The target is a DUF5678 domain-containing protein from Nitrososphaeria: MNPQMFMDFELDKLRELKDNYKWLYSNYEVFKRNYKNQFIAIKDEVHLDNDIDLERLLQRLKQNNFNGPIAIEYIYG

The starting binder is a nanobody (VHH): EVQLVESGGGLVQAGGSLRLSCAASGFTGIILRMTWYRQAPGKEREWVAAITLSGSTDYADSVKGRFTISRDNSKNTVYLQMNSLKPEDTAVYYCNVFVSRRGEPGENYWGQGTQVTVSS

Predicted starting complex, target first:
């Protein structure tokens, strides 16, 4: 893989992650009302999962083999 | 209209077994996670076990090795096999399903609960 192809691949992943956080943030008031004090996971405009325990959430995300970057955010109560 | 129908609770002696079921219907979207919770009198609701769409499972430390969660995707039903029951397992057991659709935050639906009583 030449350096330009590697850089484009990494930039695409960063753009996807940014878009996932953008969607999360645009819905933050709904998340704040319904998921206080939890970690939530977002990919591709889908609310994948949530948990009060981050390690438990990460284990489930790994086991589900979701491809690409997942936005994870703590929702303050 | 979304309905969750829980069954399988009852009275059992310590050391015994019960199998809980929860069947979900009337929803739109995909059930990404099905979870059992329990609440004993005077206590806060406690997470017990969860199973994901892919079949991955997780358990609270207090039930590991004794309880087994499973799901039947053809019936949108989750089960909790409870073995080696203890008086401390006495509680109302609640089914929760997490449903998600692209473009909207996910939603949680709760069942009415089924009583499990374990006598010594």
């Amino acid at each position: 893989m030449n350096p330009q192809m590697f850089m484009d691949f990494e930039l695409d992943k960063l753009r996807e992650l940014k878009d996932n956080y953008k969607w999360l943030y645009s819905n933050y008031e709904v998340f704040k009302r319904n998921y206080k004090n939890q970690f939530i996971a977002i990919k591709d405009e889908v609310h994948l999962d949530n948990d009060i325990d981050l390690e438990r959430l990460l284990q489930r995300l790994k086991q589900n083999n979701f491809n690409g970057p997942i936005a994870i955010e703590y929702i303050y109560g | 209209e979304v309905q969750l129908v829980e069954s399988g609770g009852g009275l059992v002696q310590a050391g015994g077994s019960l199998r809980l079921s929860c069947a979900a219907s009337g929803f739109t979207g995909i059930i990404l996670r099905m979870t059992w919770y329990r609440q004993a009198p005077g206590k806060e609701r406690e997470w017990v076990a969860a199973i994901t769409l892919s079949g991955s499972t997780d358990y609270a430390d207090s039930v590991k090795g004794r309880f087994t969660i499973s799901r039947d995707n053809s019936k949108n039903t989750v089960y909790l096999q409870m073995n080696s029951l203890k008086p401390e397992d006495t509680a109302v057991y609640y089914c929760n399903v997490f449903v998600s659709r692209r473009g909207e935050p996910g939603e949680n639906y709760w069942g009415q609960g089924t009583q499990v009583t374990v006598s010594s």

The site considered here spans target helices (Trp23, Asn27, Val30, Phe31, Arg56, Gln59, Arg60, Gln63, Asn64), strands (Val46 through Asn50) and loops (Tyr35, Asp44, Glu45). Residues are numbered sequentially along each chain, without an antibody numbering scheme. Nothing here is measured in a laboratory: every structure and every effect is computed.

Each mutant is made from, and compared with, the best binder so far, called the template. The first template is the starting nanobody, which the modelling cannot place on the target with confidence.

Problem. The mutation D58Q removes a negative charge from CDR2, where Asp58 has no reliable contacts. In what direction, if any, does it move predicted binding?

Solution. Downward. The mutant also lacks a dependable pose, so contacts cannot explain the decline.

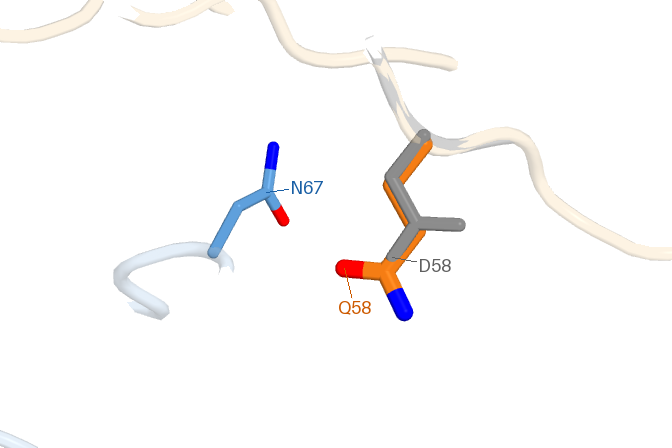
D58Q near target Asn67, with the old binder overlaid on the new pose; in all close-ups the old side chain is gray, the new one orange and target residues blue. Throughout, dashed lines are the polar contacts of just the one model drawn; some don't hold up in repeat predictions, and the text doesn't count them.

Problem. Neither Thr52 in CDR2 nor Asn108 in CDR3 has an established partner. True or false: T52K+N108L strengthens predicted binding.

Solution. False; it gets weaker. The binder's position remains uncertain, and neither the added charge nor the leucine can be singled out.

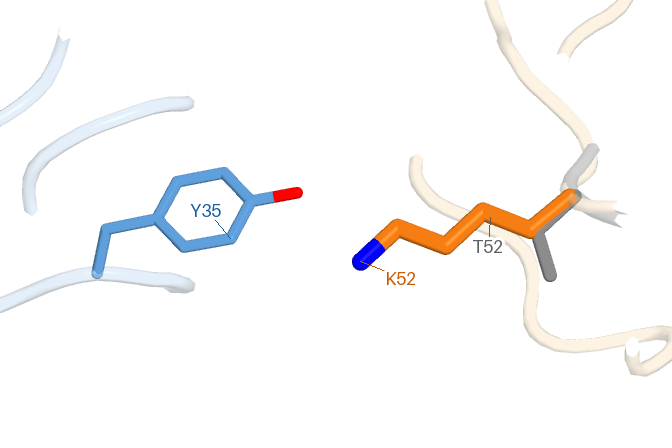
T52K near target Tyr35, with the old binder overlaid on the new pose.

Problem. I30W+T52I puts larger hydrophobic side chains in CDR1 and CDR2, at positions with no known contacts. Is this mutant predicted to bind better than the template, worse, or the same?

Solution. Far better, and it becomes the template. A confident pose appears, with Ile52 lying against Arg60, Gln63 and Asn64 on a target helix. Trp30 has no consistent contact, though it could influence loop shape. Since the mutations arrive together, neither can claim the gain alone.

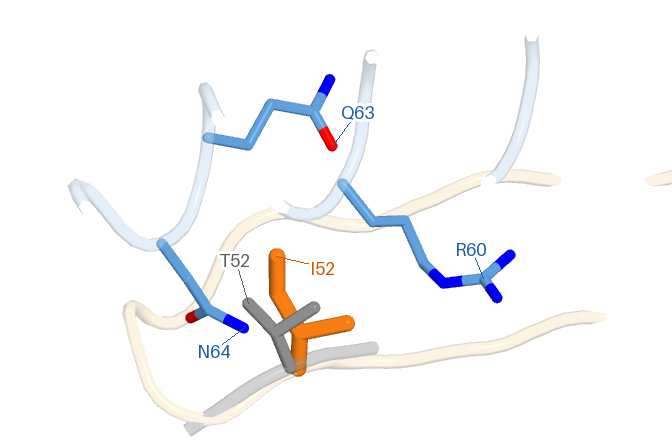
T52I with target Arg60, Gln63 and Asn64.

Problem. Leu32 in CDR1 rests against target Leu48. Which way, if any, does L32D move predicted binding?

Solution. It stays about where it is, and the template is retained. Asp32 only grazes Leu48, and the binder's Ser54 loses its hydrogen bonds to target Gln63 and Asn64, while framework Trp47 gains contact with target Arg56. These shifts may offset each other, and the leucine pairing appears dispensable.

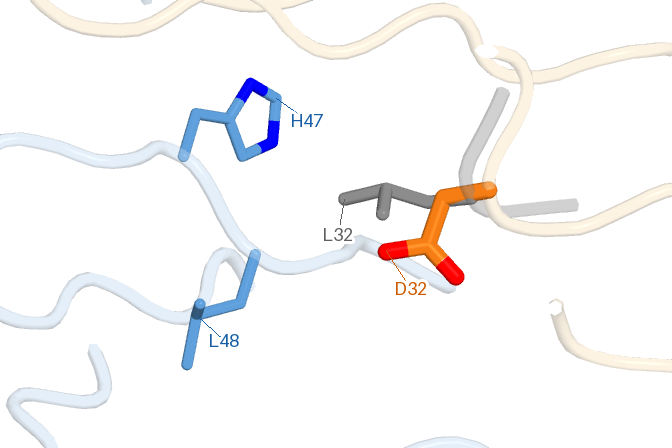
L32D with target His47 and Leu48.

Problem. Phe98 in CDR3 lies across His47, Leu48 and Asp49 of a target strand. True or false: F98R improves predicted binding.

Solution. False; it falls sharply, and the pose becomes unreliable. Although arginine could in principle pair with Asp49, a flexible, charged chain is probably a poor substitute for a flat hydrophobic ring covering the strand.

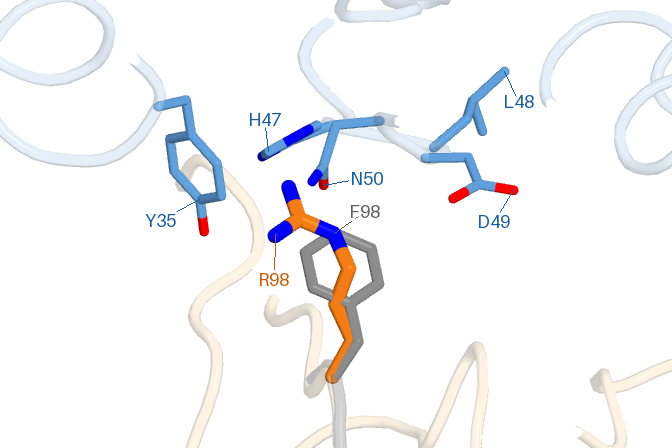
F98R overlaid on the template's pose, with target Tyr35 and His47 through Asn50.

Problem. Ser56 in CDR2 touches target Gln63, and Ser100 in CDR3 hydrogen-bonds to the backbone of target His47. Is S56G+S100I predicted to be better, worse, or the same?

Solution. Much worse, with no trustworthy pose. Isoleucine cannot make the serine's side-chain hydrogen bond and may crowd the strand, but this mutant alone cannot separate that from the effect of Gly56.

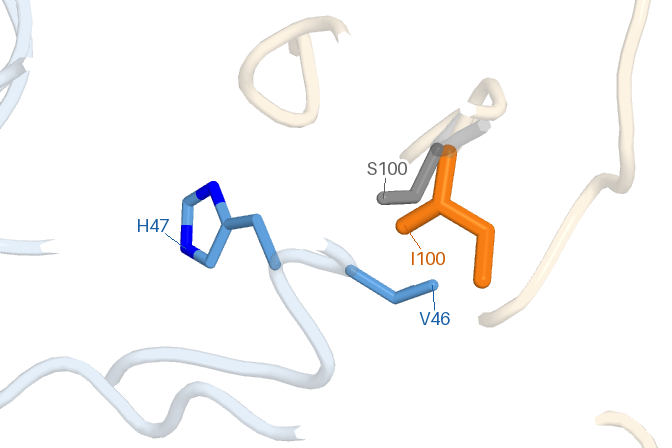
S100I overlaid on the template's pose, with target Val46 and His47.

Problem. Arg33 in CDR1 forms a salt bridge with target Asp49 while sitting close to the like charge of target Arg60. Where does R33Q take predicted binding?

Solution. Steeply downward, and the binder no longer settles in a clear position. Neutral glutamine removes both the attraction and the possible repulsion, so the salt bridge seems worth much more than the nearby positive charge costs.

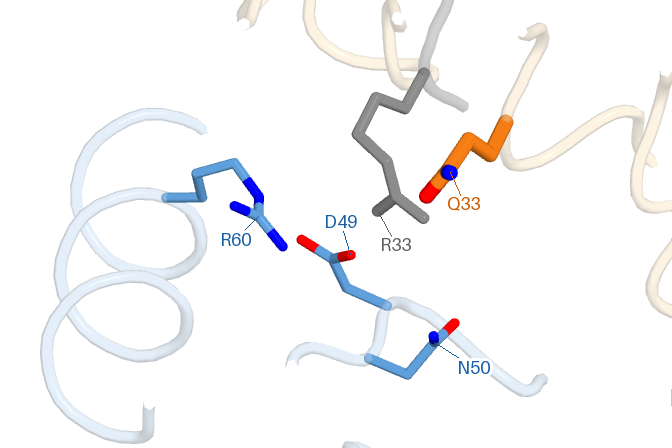
R33Q with target Asp49, Asn50 and Arg60.

Problem. S100T adds a methyl group to the serine that bonds to the backbone of target His47. True or false: predicted binding gets stronger.

Solution. False; it weakens. Thr100 keeps the hydrogen bond, so the contacts do not account for the loss. Threonine and isoleucine both branch at the beta carbon, which may suit this position poorly.

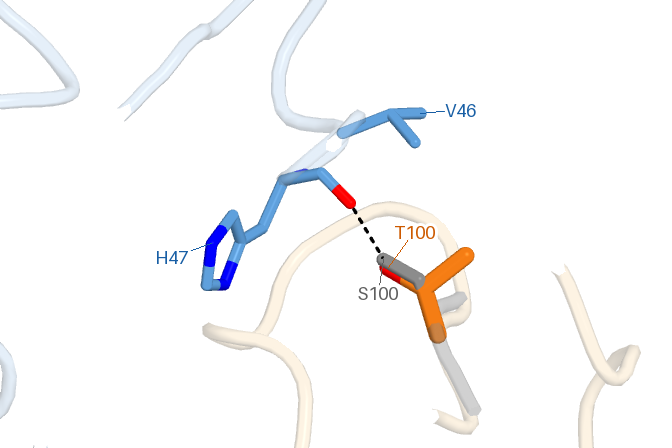
S100T with target Val46 and His47.

Problem. In CDR3, Arg101 only brushes target Glu45, while Gly103 forms a backbone-to-backbone hydrogen bond with it. Should R101S+G103V bind better, worse, or the same in the model?

Solution. Far worse, and no reliable pose remains. Glycine can adopt backbone angles that valine cannot, so the loop may lose the shape that reaches Glu45. Removing a positive charge near that acidic residue could also contribute.

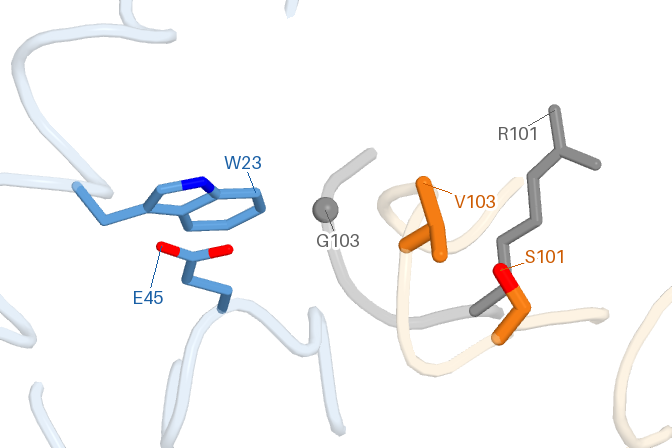
R101S+G103V overlaid on the template's pose, with target Trp23 and Glu45.

Problem. F98N puts a small amide in place of the ring covering target His47, Leu48 and Asp49. In what direction, if any, does predicted binding move?

Solution. Far downward, with the placement now uncertain. A long charged residue and a short neutral one both fare badly here, suggesting that the ring's broad nonpolar surface is what matters.

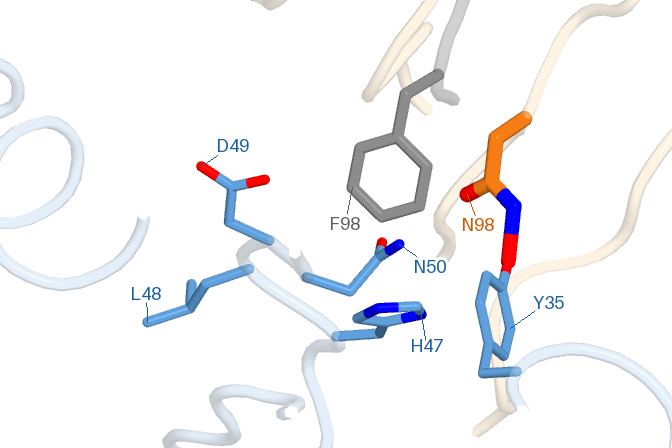
F98N with target Tyr35 and His47 through Asn50.

Problem. Arg33 pairs with target Asp49 near target Arg60, and Asn108 hydrogen-bonds to target Tyr35. True or false: R33Y+N108Y strengthens predicted binding.

Solution. False; it is much weaker, and the model finds no convincing pose. Losing the salt bridge could be enough, as R33Q suggests, so little can be concluded about Tyr108.

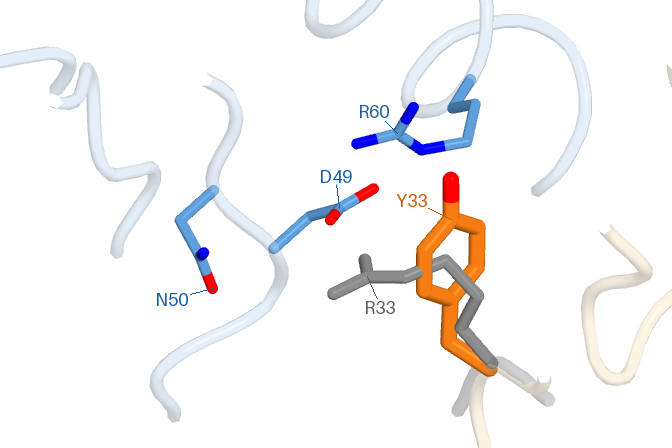
R33Y overlaid on the template's pose, with target Asp49, Asn50 and Arg60.

Problem. Ser54 in CDR2 nestles against target Asn64, hydrogen-bonding to it through both side chain and backbone, and also bonds to the backbone of target Gln63. Asn108 bonds to target Tyr35. Is S54P+N108D predicted to be better, worse, or the same?

Solution. Worse. Pro54, with neither a hydroxyl nor a backbone NH, scarcely reaches Asn64, and Ile52 loses contact with Gln63 and Asn64. Asp108 keeps the bond to Tyr35, adds another through its backbone and packs against it, while the binder's Trp47 meets target Arg56. The losses along the helix probably outweigh these additions.

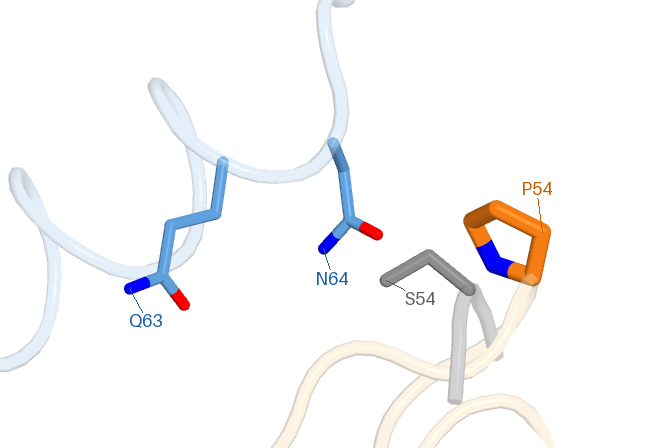
S54P with target Gln63 and Asn64.

Problem. Leu53 in CDR2 uses its backbone to hydrogen-bond to target Asn64, and Gly106 in CDR3 does likewise with target Tyr35 and His47. Which way does L53I+G106L move predicted binding, if at all?

Solution. Sharply downward, leaving no dependable pose. A leucine at 106 may prevent the close backbone approach that glycine allows, though the altered branching at 53 cannot be excluded.

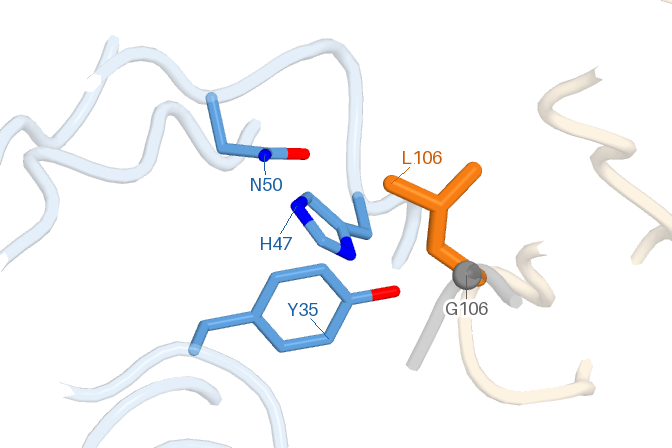
G106L overlaid on the template's pose, with target Tyr35, His47 and Asn50.

Problem. Ser54 hydrogen-bonds to target Gln63 and Asn64, and Ser56 leans on Gln63. True or false: S54V+S56A improves predicted binding.

Solution. False; it drops greatly, and the pose is no longer credible. Both hydroxyls disappear beside a polar stretch of helix. Ser54 has the hydrogen bonds to lose and is the likelier cause, but it is not tested alone.

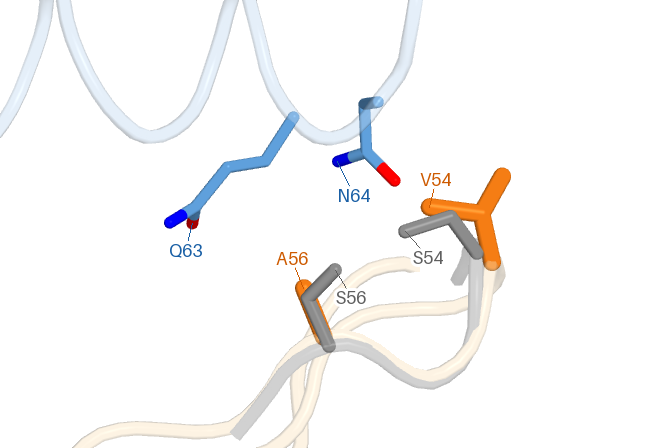
S54V+S56A overlaid on the template's pose, with target Gln63 and Asn64.

Problem. Ile52 sits against target Arg60, Gln63 and Asn64, with Ser56 also touching Gln63. Is I52T+S56G expected to bind better, worse, or the same?

Solution. About the same, so the template stays. Thr52 touches Arg60 and Asn64 and hydrogen-bonds to the latter, while Gly56 hardly meets Gln63. Binder Arg33 gains a bond to the backbone of target Asn50, Trp47 reaches target Arg56, and the Thr57 backbone bonds to Gln63. Ser54, however, loses its packing and backbone bond with Asn64.

The pose survives with the original threonine at 52, which hints that Trp30 has a part in the earlier gain.

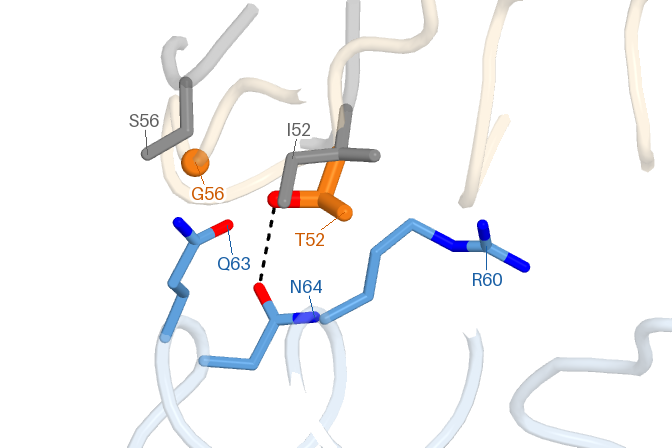
I52T+S56G with target Arg60, Gln63 and Asn64.

Problem. I52T+S54T changes the isoleucine against target Arg60, Gln63 and Asn64, along with the serine bonded to the last two. In what direction, if any, does predicted binding go?

Solution. Downward. Both threonines touch and hydrogen-bond to Asn64, but position 54 loses its bond to Gln63 and its backbone bond to Asn64. Binder Ser56 also leaves Gln63, and Phe98 leaves target Asp49. The branched residue at 54 may shift the loop, although Thr52 could share responsibility.

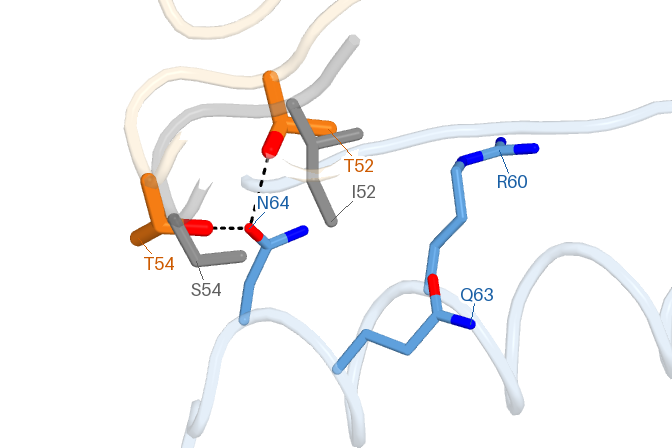
I52T+S54T with target Arg60, Gln63 and Asn64.

Problem. S56G alone removes the side chain that touches target Gln63. True or false: it strengthens predicted binding.

Solution. True, and this mutant becomes the template. Gly56 has little contact with Gln63, but binder Arg33 gains a hydrogen bond to the backbone of target Asn50, and Trp47 packs against target Arg56. Glycine may let the binder settle more favorably. The result also points to Ile100 as the liability in S56G+S100I.

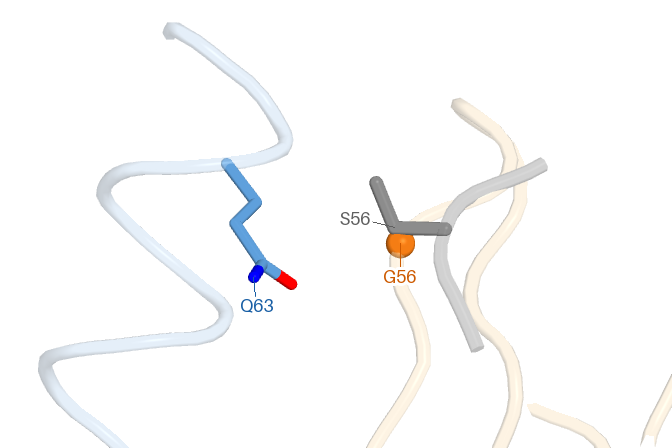
S56G with target Gln63.

Problem. In this template, Ile52 contacts target Arg60, Gln63 and Asn64, and Asn108 bonds to target Tyr35. Is I52T+N108D predicted to be better, worse, or the same?

Solution. Better, and both mutations join the template. Thr52 rests on Arg60 and Asn64 and bonds to Asn64, while Asp108 bonds to target Asn50 and, through both side chain and backbone, to Tyr35. The binder's Thr57 backbone gains a bond to Gln63, though Ser54 loses its bond there and its packing on Asn64.

This design differs from the earlier I52T+S56G mutant only by N108D, and that mutant brings no gain. The comparison favors Asp108 as the source, perhaps because its carboxylate is a strong hydrogen-bond acceptor.

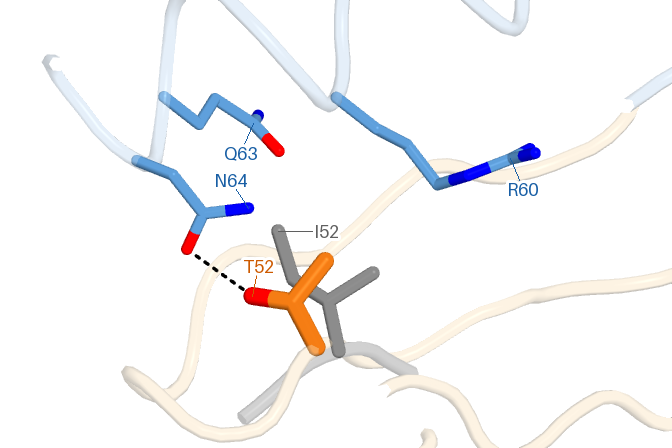
I52T with target Arg60, Gln63 and Asn64.

Problem. Phe98 still covers target His47, Leu48 and Asp49. Which way, if any, does F98R move predicted binding in this template?

Solution. Far downward, again without a reliable pose. The added hydrogen bonds elsewhere apparently cannot make up for the ring.

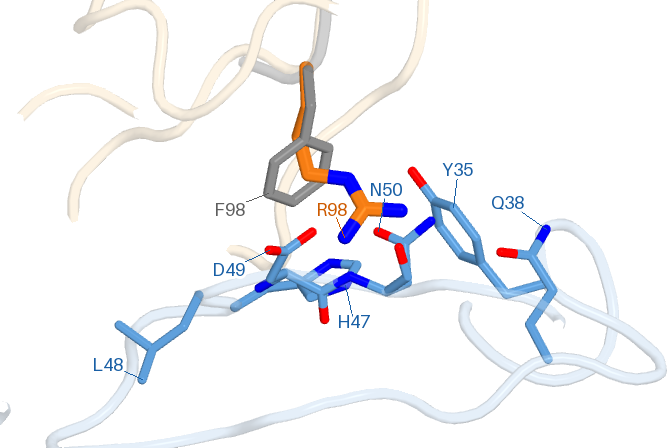
F98R overlaid on the template's pose, with target Tyr35, Gln38 and His47 through Asn50.

The best design carries I30W+S56G+N108D, with position 52 back at threonine. It has a confident modelled interface and is predicted to bind far better than the start.

Its sequence is: EVQLVESGGGLVQAGGSLRLSCAASGFTGWILRMTWYRQAPGKEREWVAAITLSGGTDYADSVKGRFTISRDNSKNTVYLQMNSLKPEDTAVYYCNVFVSRRGEPGEDYWGQGTQVTVSS

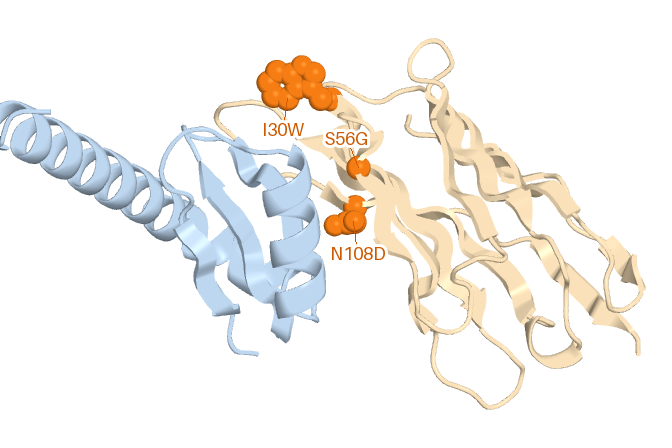
The final complex, with the target pale blue, the binder pale orange and side chains that differ from the start as orange spheres.

Against this target, the predictions favor a binder anchored on the strand from His47 to Asp49, with an aromatic ring at binder position 98 and an arginine at 33 to pair with Asp49. Arginine or asparagine at 98 and a neutral residue at 33 are best avoided.

The rest of CDR3 appears to need a close backbone fit. The favored choices are serine at 100, without branching, and glycines at 103 and 106, although those glycines are tested only in double mutants. Aspartate at 108 suits target Tyr35 and Asn50. Binder Pro105 packs against target Trp23, Asn27, Val30 and Phe31, and Arg102 contacts target Asp44 through Val46, but neither is varied.

Along the target helix bearing Arg60, Gln63 and Asn64, the predictions favor serine at 54 and glycine at 56, with threonine or isoleucine at 52. Every mutant that replaces Ser54 fares worse, always with a second mutation present. Position 32 tolerates aspartate, and Trp30 is worth keeping, even though no steady contact explains its role.